Side chains at the interface of a nanobody and a DUF2480 family protein

The target is a DUF2480 family protein from Bacteroidota, possibly a single domain of it: MFINKVENTGILALDLIDFKSNLAIQSFDIKTLLYREAIVKEKEFREALTAVDWSAFRNQAVAINCSVDAIIPPWVYMTLAEKLHPVAAYYDFKTVEALEIDLWIQALQAMDLSHFQQQKVVIRARPNIPASLYMLATERLIPIVQTLMYGEVGMAKVIFKKGKV

The starting binder is a nanobody: QVQLQESGGGLVQAGGSLRLSCAASGTAFYILDAGWYRQAPGKEREFVATILNSGATYYADSVKGRFTISRDNAKNTVYLQMNSLKPEDTAVYYCAVVVISGRRLGGTKEYWGQGTQVTVSS

Here is the predicted structure of the unmutated complex.
């Protein structure tokens, strides 16, 4: 993957909004599998599992949550993972919002940053970027760049410069 | 497991157009990023274009304004529309995708197509 050069000579931009996921995230509430929406009863739970159309999650992200204050034994999560594994692209026990951040992190983790080797790089200032994305980008770039900056070209704050603390 | 099938290459005269397709098949995956790369004989593989999960696109300077990358998530297919082709665009074109499949072990995986030849005659 390649990031376009910032015009004006040798400063490259990384725009973290570009890693935001467009993958549809389905919410799955464990409550729907509970006896009287409160209790895990294994026989009834397993019967409820057979009624779910798991193919509806094909190639989607699934955010699994529980909207009731029920005691959920760990084997329930294992059973849900067993059902989702062959169909869903991504799943975890998280809110939709947290799962979205996971996907954003995965996209940034997967990016080939070798093009930034020995380059001056600015991470663009953007509203509403999760803090962990700035930290991940910094972690990945510090070992390879000449200079890491934040902001806009010409108005950037230096974060790291090779050979200095 | 994901498999890629490229198509749409061939012989075309300078100034002509081609459209490359890269169809991904498999189970339980989502394409995060996709791109096209090319390799001419005796040269190193070079970046052509990429399209991110968000739809953001990036191009090599040599193809800007002439090539357009796009994706159809419903078909798991990535396209490269190549217009105003030049002899220097002659190369084997490779599709590459980065997919997410199975959250638990931090899993992204990179898959490459086998390549499709594009030849631009003067």
């Amino acid at each position: 993957m390649f990031i376009n050069k910032v015009e004006n000579t040798g400063i490259l931009a990384l725009d973290l909004i570009d890693f935001k996921s467009n993958l549809a995230i389905q919410s799955f509430d464990i409550k729907t599998l509970l006896y009287r929406e409160a209790i895990v009863k294994e026989k009834e739970f397993r019967e409820a599992l057979t009624a779910v159309d798991w193919s509806a999650f094909r190639n989607q992200a699934v955010a699994i949550n529980c909207s009731v204050d029920a005691i959920i034994p760990p084997w329930v999560y294992m059973t849900l993972a067993e059902k989702l594994h062959p169909v869903a692209a991504y799943y975890d026990f998280k809110t939709v919002e947290a799962l979205e951040i996971d996907l954003w992190i995965q996209a940034l983790q997967a990016m080939d940053l070798s093009h930034f080797q020995q380059q001056k790089v600015v991470i663009r200032a953007r509203p509403n970027i999760p803090a962990s994305l700035y930290m991940l980008a910094t972690e990945r770039l510090i070992p390879i760049v000449q200079t890491l900056m934040y902001g806009e070209v010409g108005m950037a704050k230096v974060i790291f410069k090779k050979g200095k603390v | 497991q994901v498999q890629l099938q490229e198509s749409g290459g061939g012989l075309v005269q300078a100034g002509g157009s081609l459209r490359l397709s890269c169809a991904a098949s498999g189970t339980a995956f989502y394409i995060l990023d996709a791109g096209w790369y090319r390799q001419a004989p005796g040269k190193e593989r070079e970046f052509v274009a990429t399209i991110l999960n968000s739809g953001a696109t990036y191009y090599a300077d040599s193809v800007k304004g002439r090539f357009t990358i796009s994706r159809d998530n419903a078909k798991n297919t990535v396209y490269l529309q190549m217009n105003s082709l030049k002899p220097e665009d002659t190369a084997v074109y490779y599709c590459a995708v980065v997919v997410i499949s199975g959250r638990r072990l931090g899993g992204t995986k990179e898959y490459w197509g086998q390549g499709t030849q594009v030849t631009v005659s003067s």

Nobody has made or tested these binders, so every structure and outcome is computed. Residues are numbered sequentially along each chain, without an antibody numbering scheme.

All three binding loops meet the target. CDR1 lies against the target's Leu23, Asn59, Val87 and Gln106, while CDR2 follows the stretch from Asp18 to Asn22. CDR3 reaches Ala89 through Asp92, as well as Gln106 and Ala110, and framework residues touch the target's N-terminus. Every substitution is in the binder, and each mutant is compared with the working design, the best one so far.

Could Tyr30Pro give the binder a tighter hold? In CDR1, Tyr30 rests on the target's Leu23 and hydrogen-bonds to its backbone.

Result: No, the predicted hold is looser, and no reliable pose emerges. Proline has little reach and constrains the backbone, which may distort the loop.

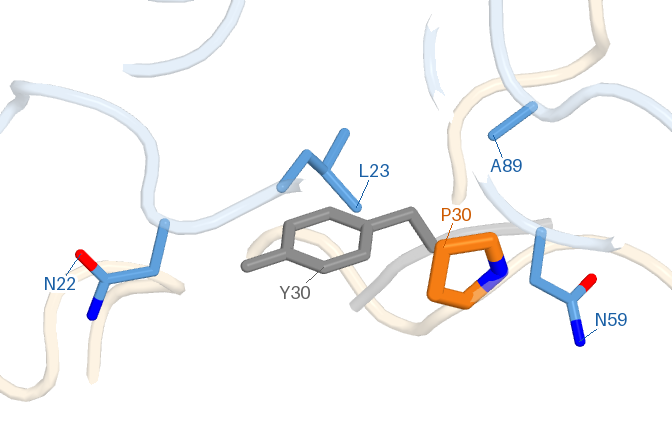
Tyr30Pro near the target's Leu23 and Asn59, with the old side chain gray, the new one orange and target residues blue. Throughout, dashed lines are the polar contacts of just the one model drawn; some don't hold up in repeat predictions, and the text doesn't count them.

With Gly107Thr, would the binder hold on more firmly? Gly107 of CDR3 only grazes the target's Gln106.

Result: No, it is expected to hold about as firmly as before. Threonine finds no lasting contact, suggesting that this position contributes little.

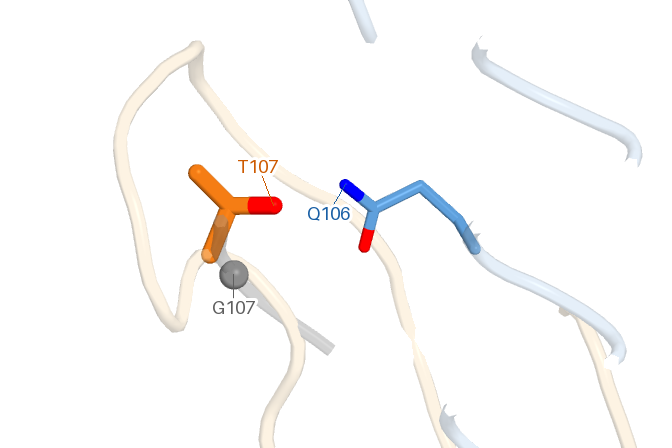
Gly107Thr beside the target's Gln106.

True or false: Phe29Ser strengthens binding. Phe29, in CDR1, makes a backbone hydrogen bond to the target's Asn59.

Result: False; predicted binding is essentially unchanged. Serine keeps that bond, which needs no particular side chain, so the ring appears dispensable.

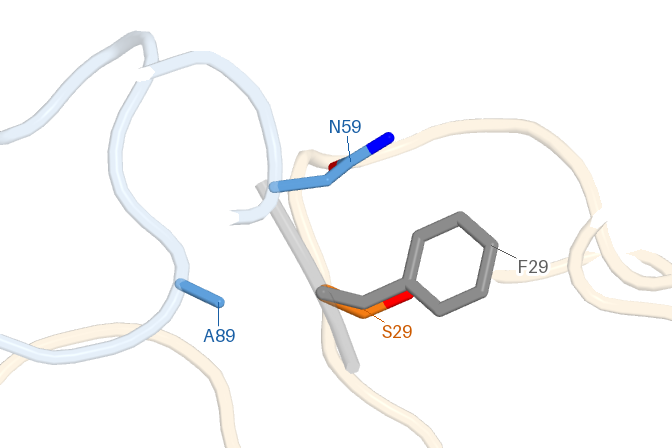
Phe29Ser with the target's Asn59 and Ala89.

Does Asn53Tyr hurt binding? Asn53 of CDR2 sits against the target's Ser21 and forms hydrogen bonds with Asn22.

Result: Yes, it hurts predicted binding, and the binder's placement becomes uncertain. A bulky ring probably cannot fit where the short amide approaches the target's backbone.

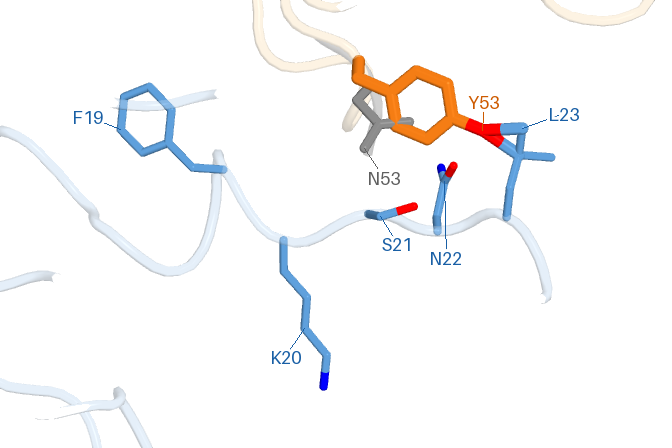
Asn53Tyr beside the target's Ser21, Asn22 and Leu23.

Could Ala28Ser tighten the hold? Ala28, in CDR1, touches the target's Val87 and bonds through its backbone to Asn59.

Result: No, the modelled hold stays similar. Serine keeps both contacts and adds hydrogen bonds to the backbone of the target's Pro86 and Val87. These may merely replace bonds to water, and contacts elsewhere are both gained and lost.

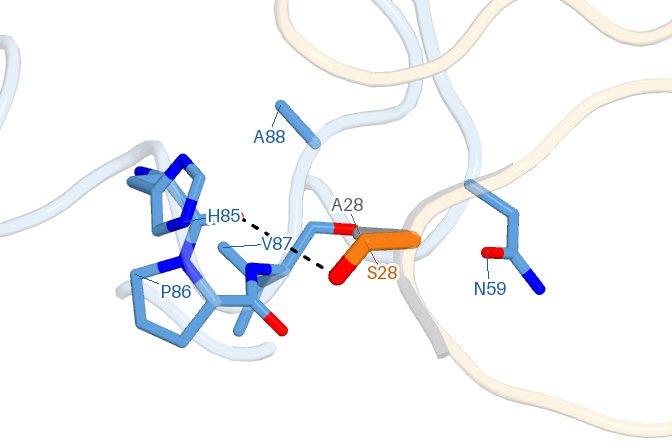
Ala28Ser with the target's Asn59, Pro86 and Val87.

Had the binder carried Val98Ile, would it grip more firmly? Val98 of CDR3 just brushes the target's Ala110.

Result: No, the computed grip is about the same. Isoleucine does settle against Ala110, but one extra methyl group seems too little to matter.

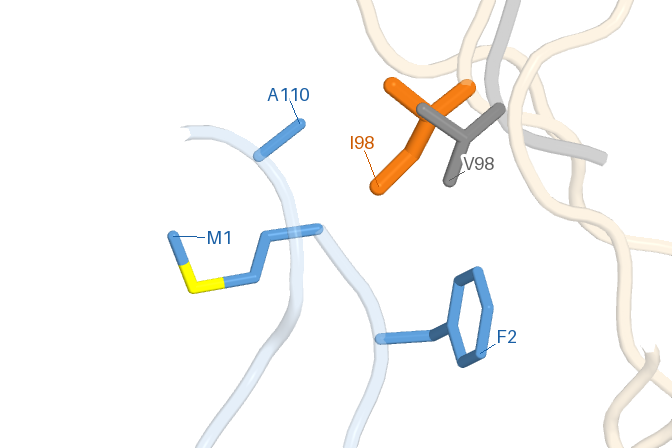
Val98Ile near the target's Ala110.

True or false: Ile100Glu strengthens binding. Ile100, in CDR3, lies against the target's Tyr90 and Gln106.

Result: False; predicted binding gets weaker, with no dependable pose. The likely cost is burying a carboxylate where a hydrocarbon side chain meets the tyrosine.

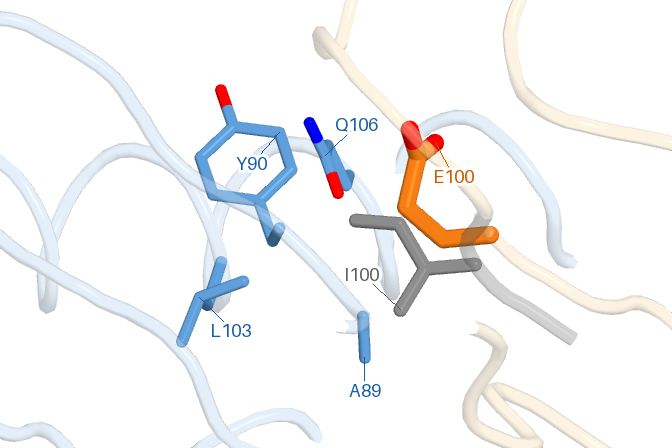
Ile100Glu among the target's Tyr90, Leu103 and Gln106.

Does Phe29Gln/Asn53Leu/Ser54Ala hurt binding? Phe29 bonds through its backbone to the target's Asn59. In CDR2, Asn53 and Ser54 both hydrogen-bond to the target's Asn22, and Ser54 also to the backbone of Asp18.

Result: Yes, binding is predicted to suffer, and the complex cannot be modelled with confidence. Removing neighbouring polar side chains from CDR2 is a plausible cause, although no substitution is isolated here.

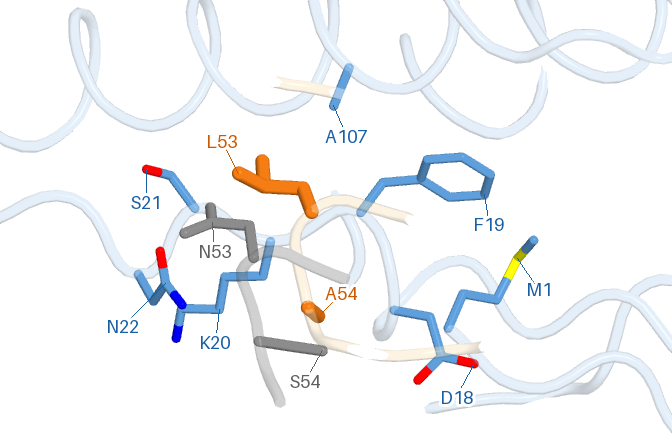
Asn53Leu and Ser54Ala along the target's Asp18 to Asn22.

Could Ala28Trp/Ala56Asn/Gly106Asn give a tighter hold? Ala28 contacts the target's Val87 and Asn59, Ala56 of CDR2 rests on Asp18, and Gly106 of CDR3 skims the target's Gln106.

Result: No, the computed hold is looser and the pose unresolved. All three side chains grow, so crowding is possible, but the blame cannot be assigned to any one.

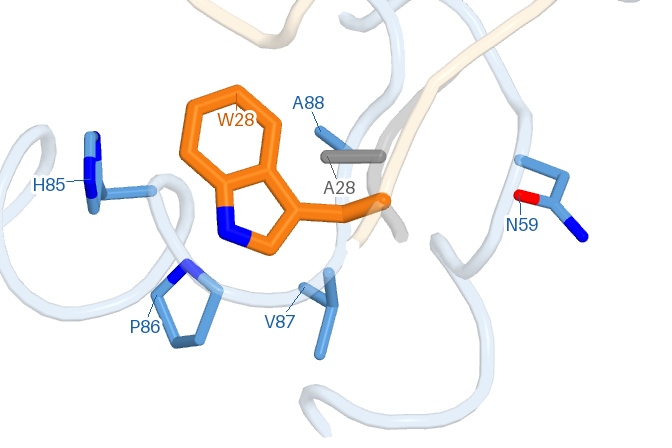
Ala28Trp near the target's Asn59, Pro86 and Val87.

Would Tyr30Lys make the binder hold more firmly? Here again the residue replaced is the tyrosine that covers the target's Leu23 and bonds to its backbone.

Result: No, less firmly by prediction, and without a trustworthy pose. Lysine, like proline, lacks a flat aromatic ring, which may be what suits this leucine.

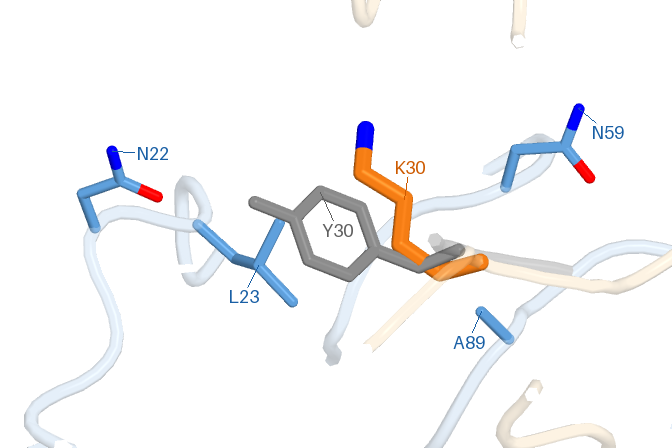
Tyr30Lys near the target's Asn22 and Leu23.

True or false: Leu32Lys strengthens binding. Leu32, in CDR1, leans on the target's Gln106.

Result: False; modelled binding weakens, and the binder finds no convincing position. The target's nearby Phe19, Ala107 and Ala110 are nonpolar and probably offer a positive charge no compensation for leaving water.

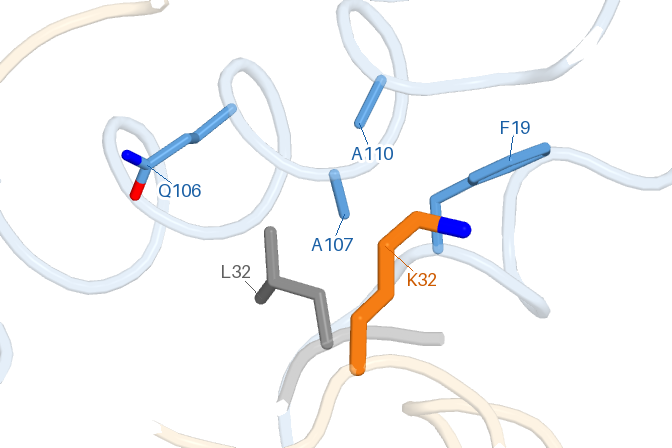
Leu32Lys with the target's Phe19, Gln106, Ala107 and Ala110.

Does Asn53Asp hurt binding? The CDR2 asparagine touches the target's Ser21 and hydrogen-bonds with Asn22.

Result: No, it is predicted to help, and this mutant becomes the working design. Aspartate keeps the bonds to Asn22 and adds hydrogen bonds to the target's Ser21 and the backbone of Leu23, though a few contacts elsewhere lapse. Similar in size to asparagine but a stronger acceptor, it seems to suit this loop in a way tyrosine and leucine cannot.

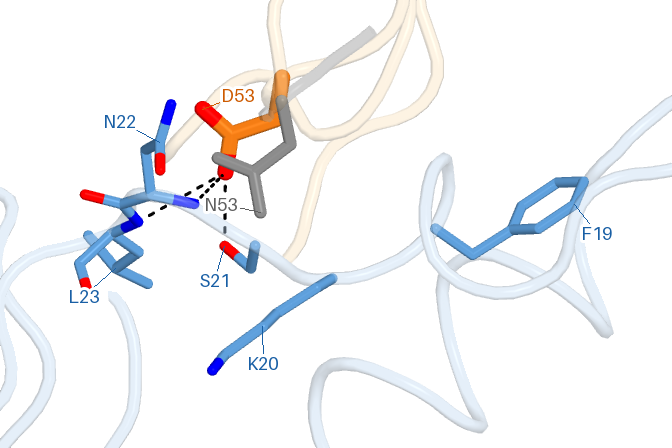
Asn53Asp beside the target's Ser21, Asn22 and Leu23.

Could Asp33Val give a tighter hold? In the working design, Asp33 of CDR1 makes only glancing contact with the target's Ala107 and Met111.

Result: Yes, the predicted hold is tighter, and Val33 joins Asp53 in the working design. Valine nestles against the target's Ala110 and Met111, while the binder's Phe47 gains contact with His115. The benefit probably comes from replacing a charge with hydrocarbon on a nonpolar helix face.

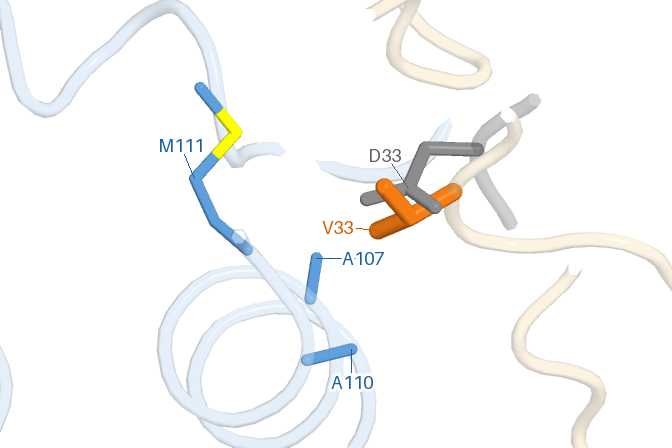
Asp33Val against the target's Ala107, Ala110 and Met111.

With Leu52Asp/Arg103Glu/Leu105Asn, would the binder hold more firmly? Leu52 of CDR2 now covers the target's Asp18, Phe19 and Met111. In CDR3, Arg103 lies on the target's Tyr91, and Leu105 hardly reaches Tyr90.

Result: No, it is expected to hold far less firmly, and no credible pose remains. Asp52 would put a charge on nonpolar residues and next to the target's Asp18, while Glu103 might repel its Asp92. Their separate effects, and that of Asn105, are unknown.

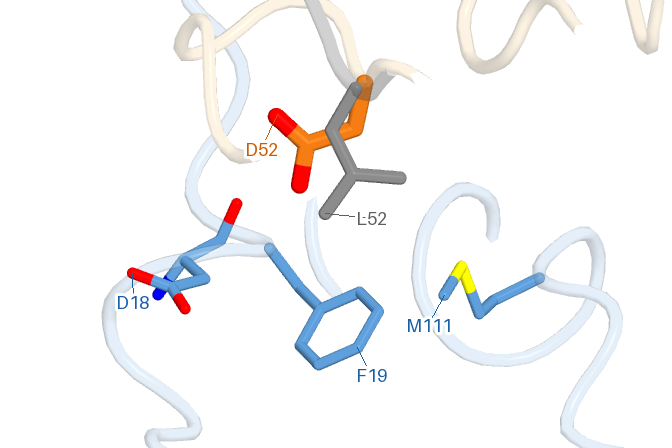
Leu52Asp, laid onto the earlier design's pose, with the target's Asp18, Phe19 and Met111.

True or false: Phe29Leu strengthens binding. Phe29 still contributes its backbone hydrogen bond to the target's Asn59.

Result: False; computed binding is essentially unchanged, so Phe29 stays. Leucine preserves the bond just as serine does, again suggesting that the backbone does the work.

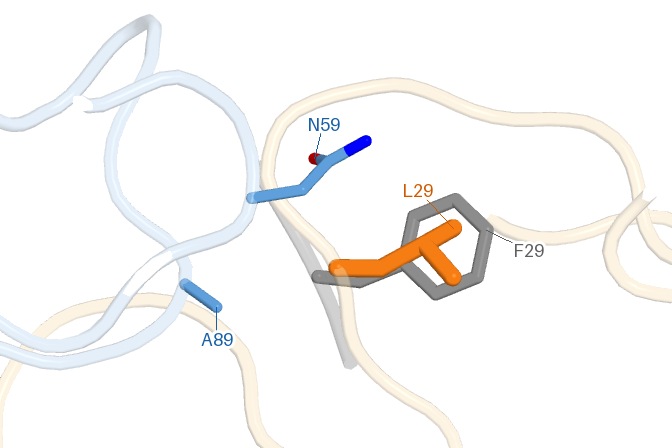
Phe29Leu with the target's Asn59 and Ala89.

Does Leu32Ala/Thr50Ala/Ala56Leu hurt binding? Leu32 rests on the target's Gln106, while in CDR2 Thr50 lightly touches Met111 and Ala56 meets Asp18.

Result: Yes, predicted binding is much weaker. Ala32 only brushes the target's Ala110, and Ala50 has no steady partner. Leu56 still touches the target's Asp18, but the binder's Tyr58 loses its hydrogen bond to that residue, and Phe47 leaves His115. Gaps from the smaller side chains and crowding by the larger one could each contribute.

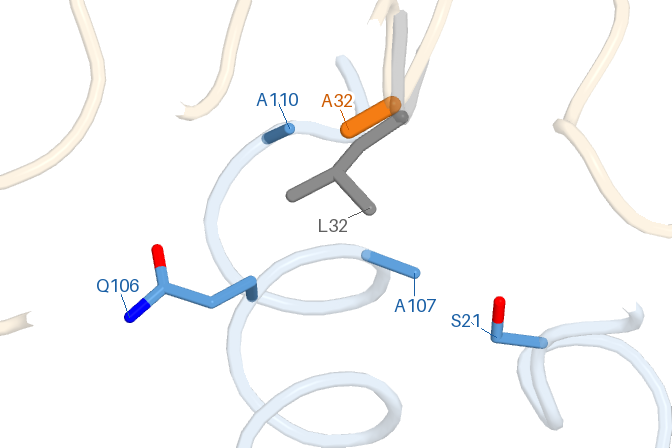
Leu32Ala near the target's Gln106, Ala107 and Ala110.

Could Tyr30His/Ile100Val/Arg103Ser give a tighter hold? Tyr30 lies on the target's Leu23 and bonds to its backbone, Ile100 touches Tyr90, and Arg103 touches Tyr91.

Result: Yes, the modelled hold is tighter, and all three are carried forward. His30 stays on Leu23 without the hydrogen bond, Val100 contacts the target's Leu103 as well as Tyr90, and Ser103 remains against Tyr91. Keeping an aromatic ring at 30 and a branched hydrocarbon at 100 may explain why these are tolerated. The contacts do not clearly explain the gain, and no single substitution can claim it.

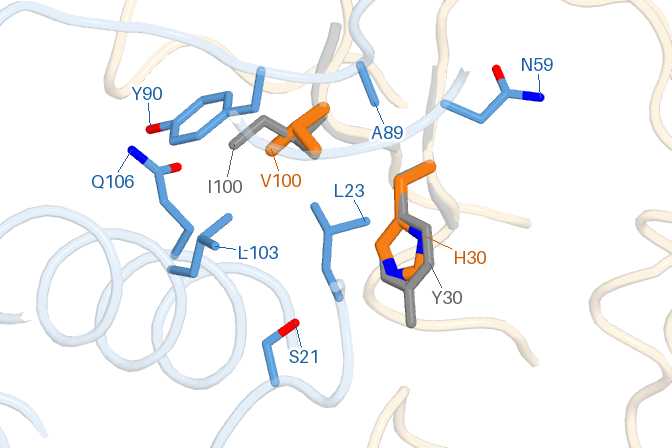
Ile100Val and Tyr30His with the target's Leu23, Tyr90 and Leu103.

The best design overall is this last mutant, Tyr30His/Asp33Val/Asn53Asp/Ile100Val/Arg103Ser relative to the start. Its interface is modelled with confidence, and it is predicted to bind far better than the starting nanobody.

Its sequence is: QVQLQESGGGLVQAGGSLRLSCAASGTAFHILVAGWYRQAPGKEREFVATILDSGATYYADSVKGRFTISRDNAKNTVYLQMNSLKPEDTAVYYCAVVVVSGSRLGGTKEYWGQGTQVTVSS

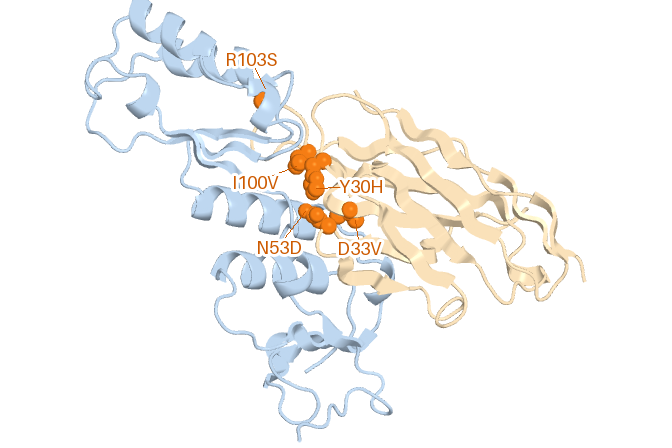
The final complex, with the target pale blue, the binder pale orange and side chains that differ from the start as orange spheres.

What, then, does this target want? The predictions favor nonpolar side chains over its Phe19, Ala110 and Met111, supplied by the binder's Val33 and Leu52, with Leu32 alongside on Gln106. They favor a branched hydrocarbon at binder position 100, against the target's Tyr90 and Leu103, and probably an aromatic ring at 30, against Leu23.

Along the target's Asp18 to Leu23, the predictions favor short hydrogen-bonding side chains, above all aspartate at binder position 53. Ser54 and Tyr58 anchor the target's Asp18 in the model, and Gly102 pairs backbone to backbone with Ala89, though none of these is varied alone. Binder positions 29 and 107 look tolerant, and small changes at 28 and 98 add contacts without a predicted gain.

The predictions argue against proline or lysine at binder position 30, a bulky ring at 53, and charges such as Lys32, Asp33 or Glu100 facing nonpolar target surface. With less certainty, because the evidence comes from combined substitutions, they also discourage an acid at 52, shrinking Leu32 or enlarging Ala56.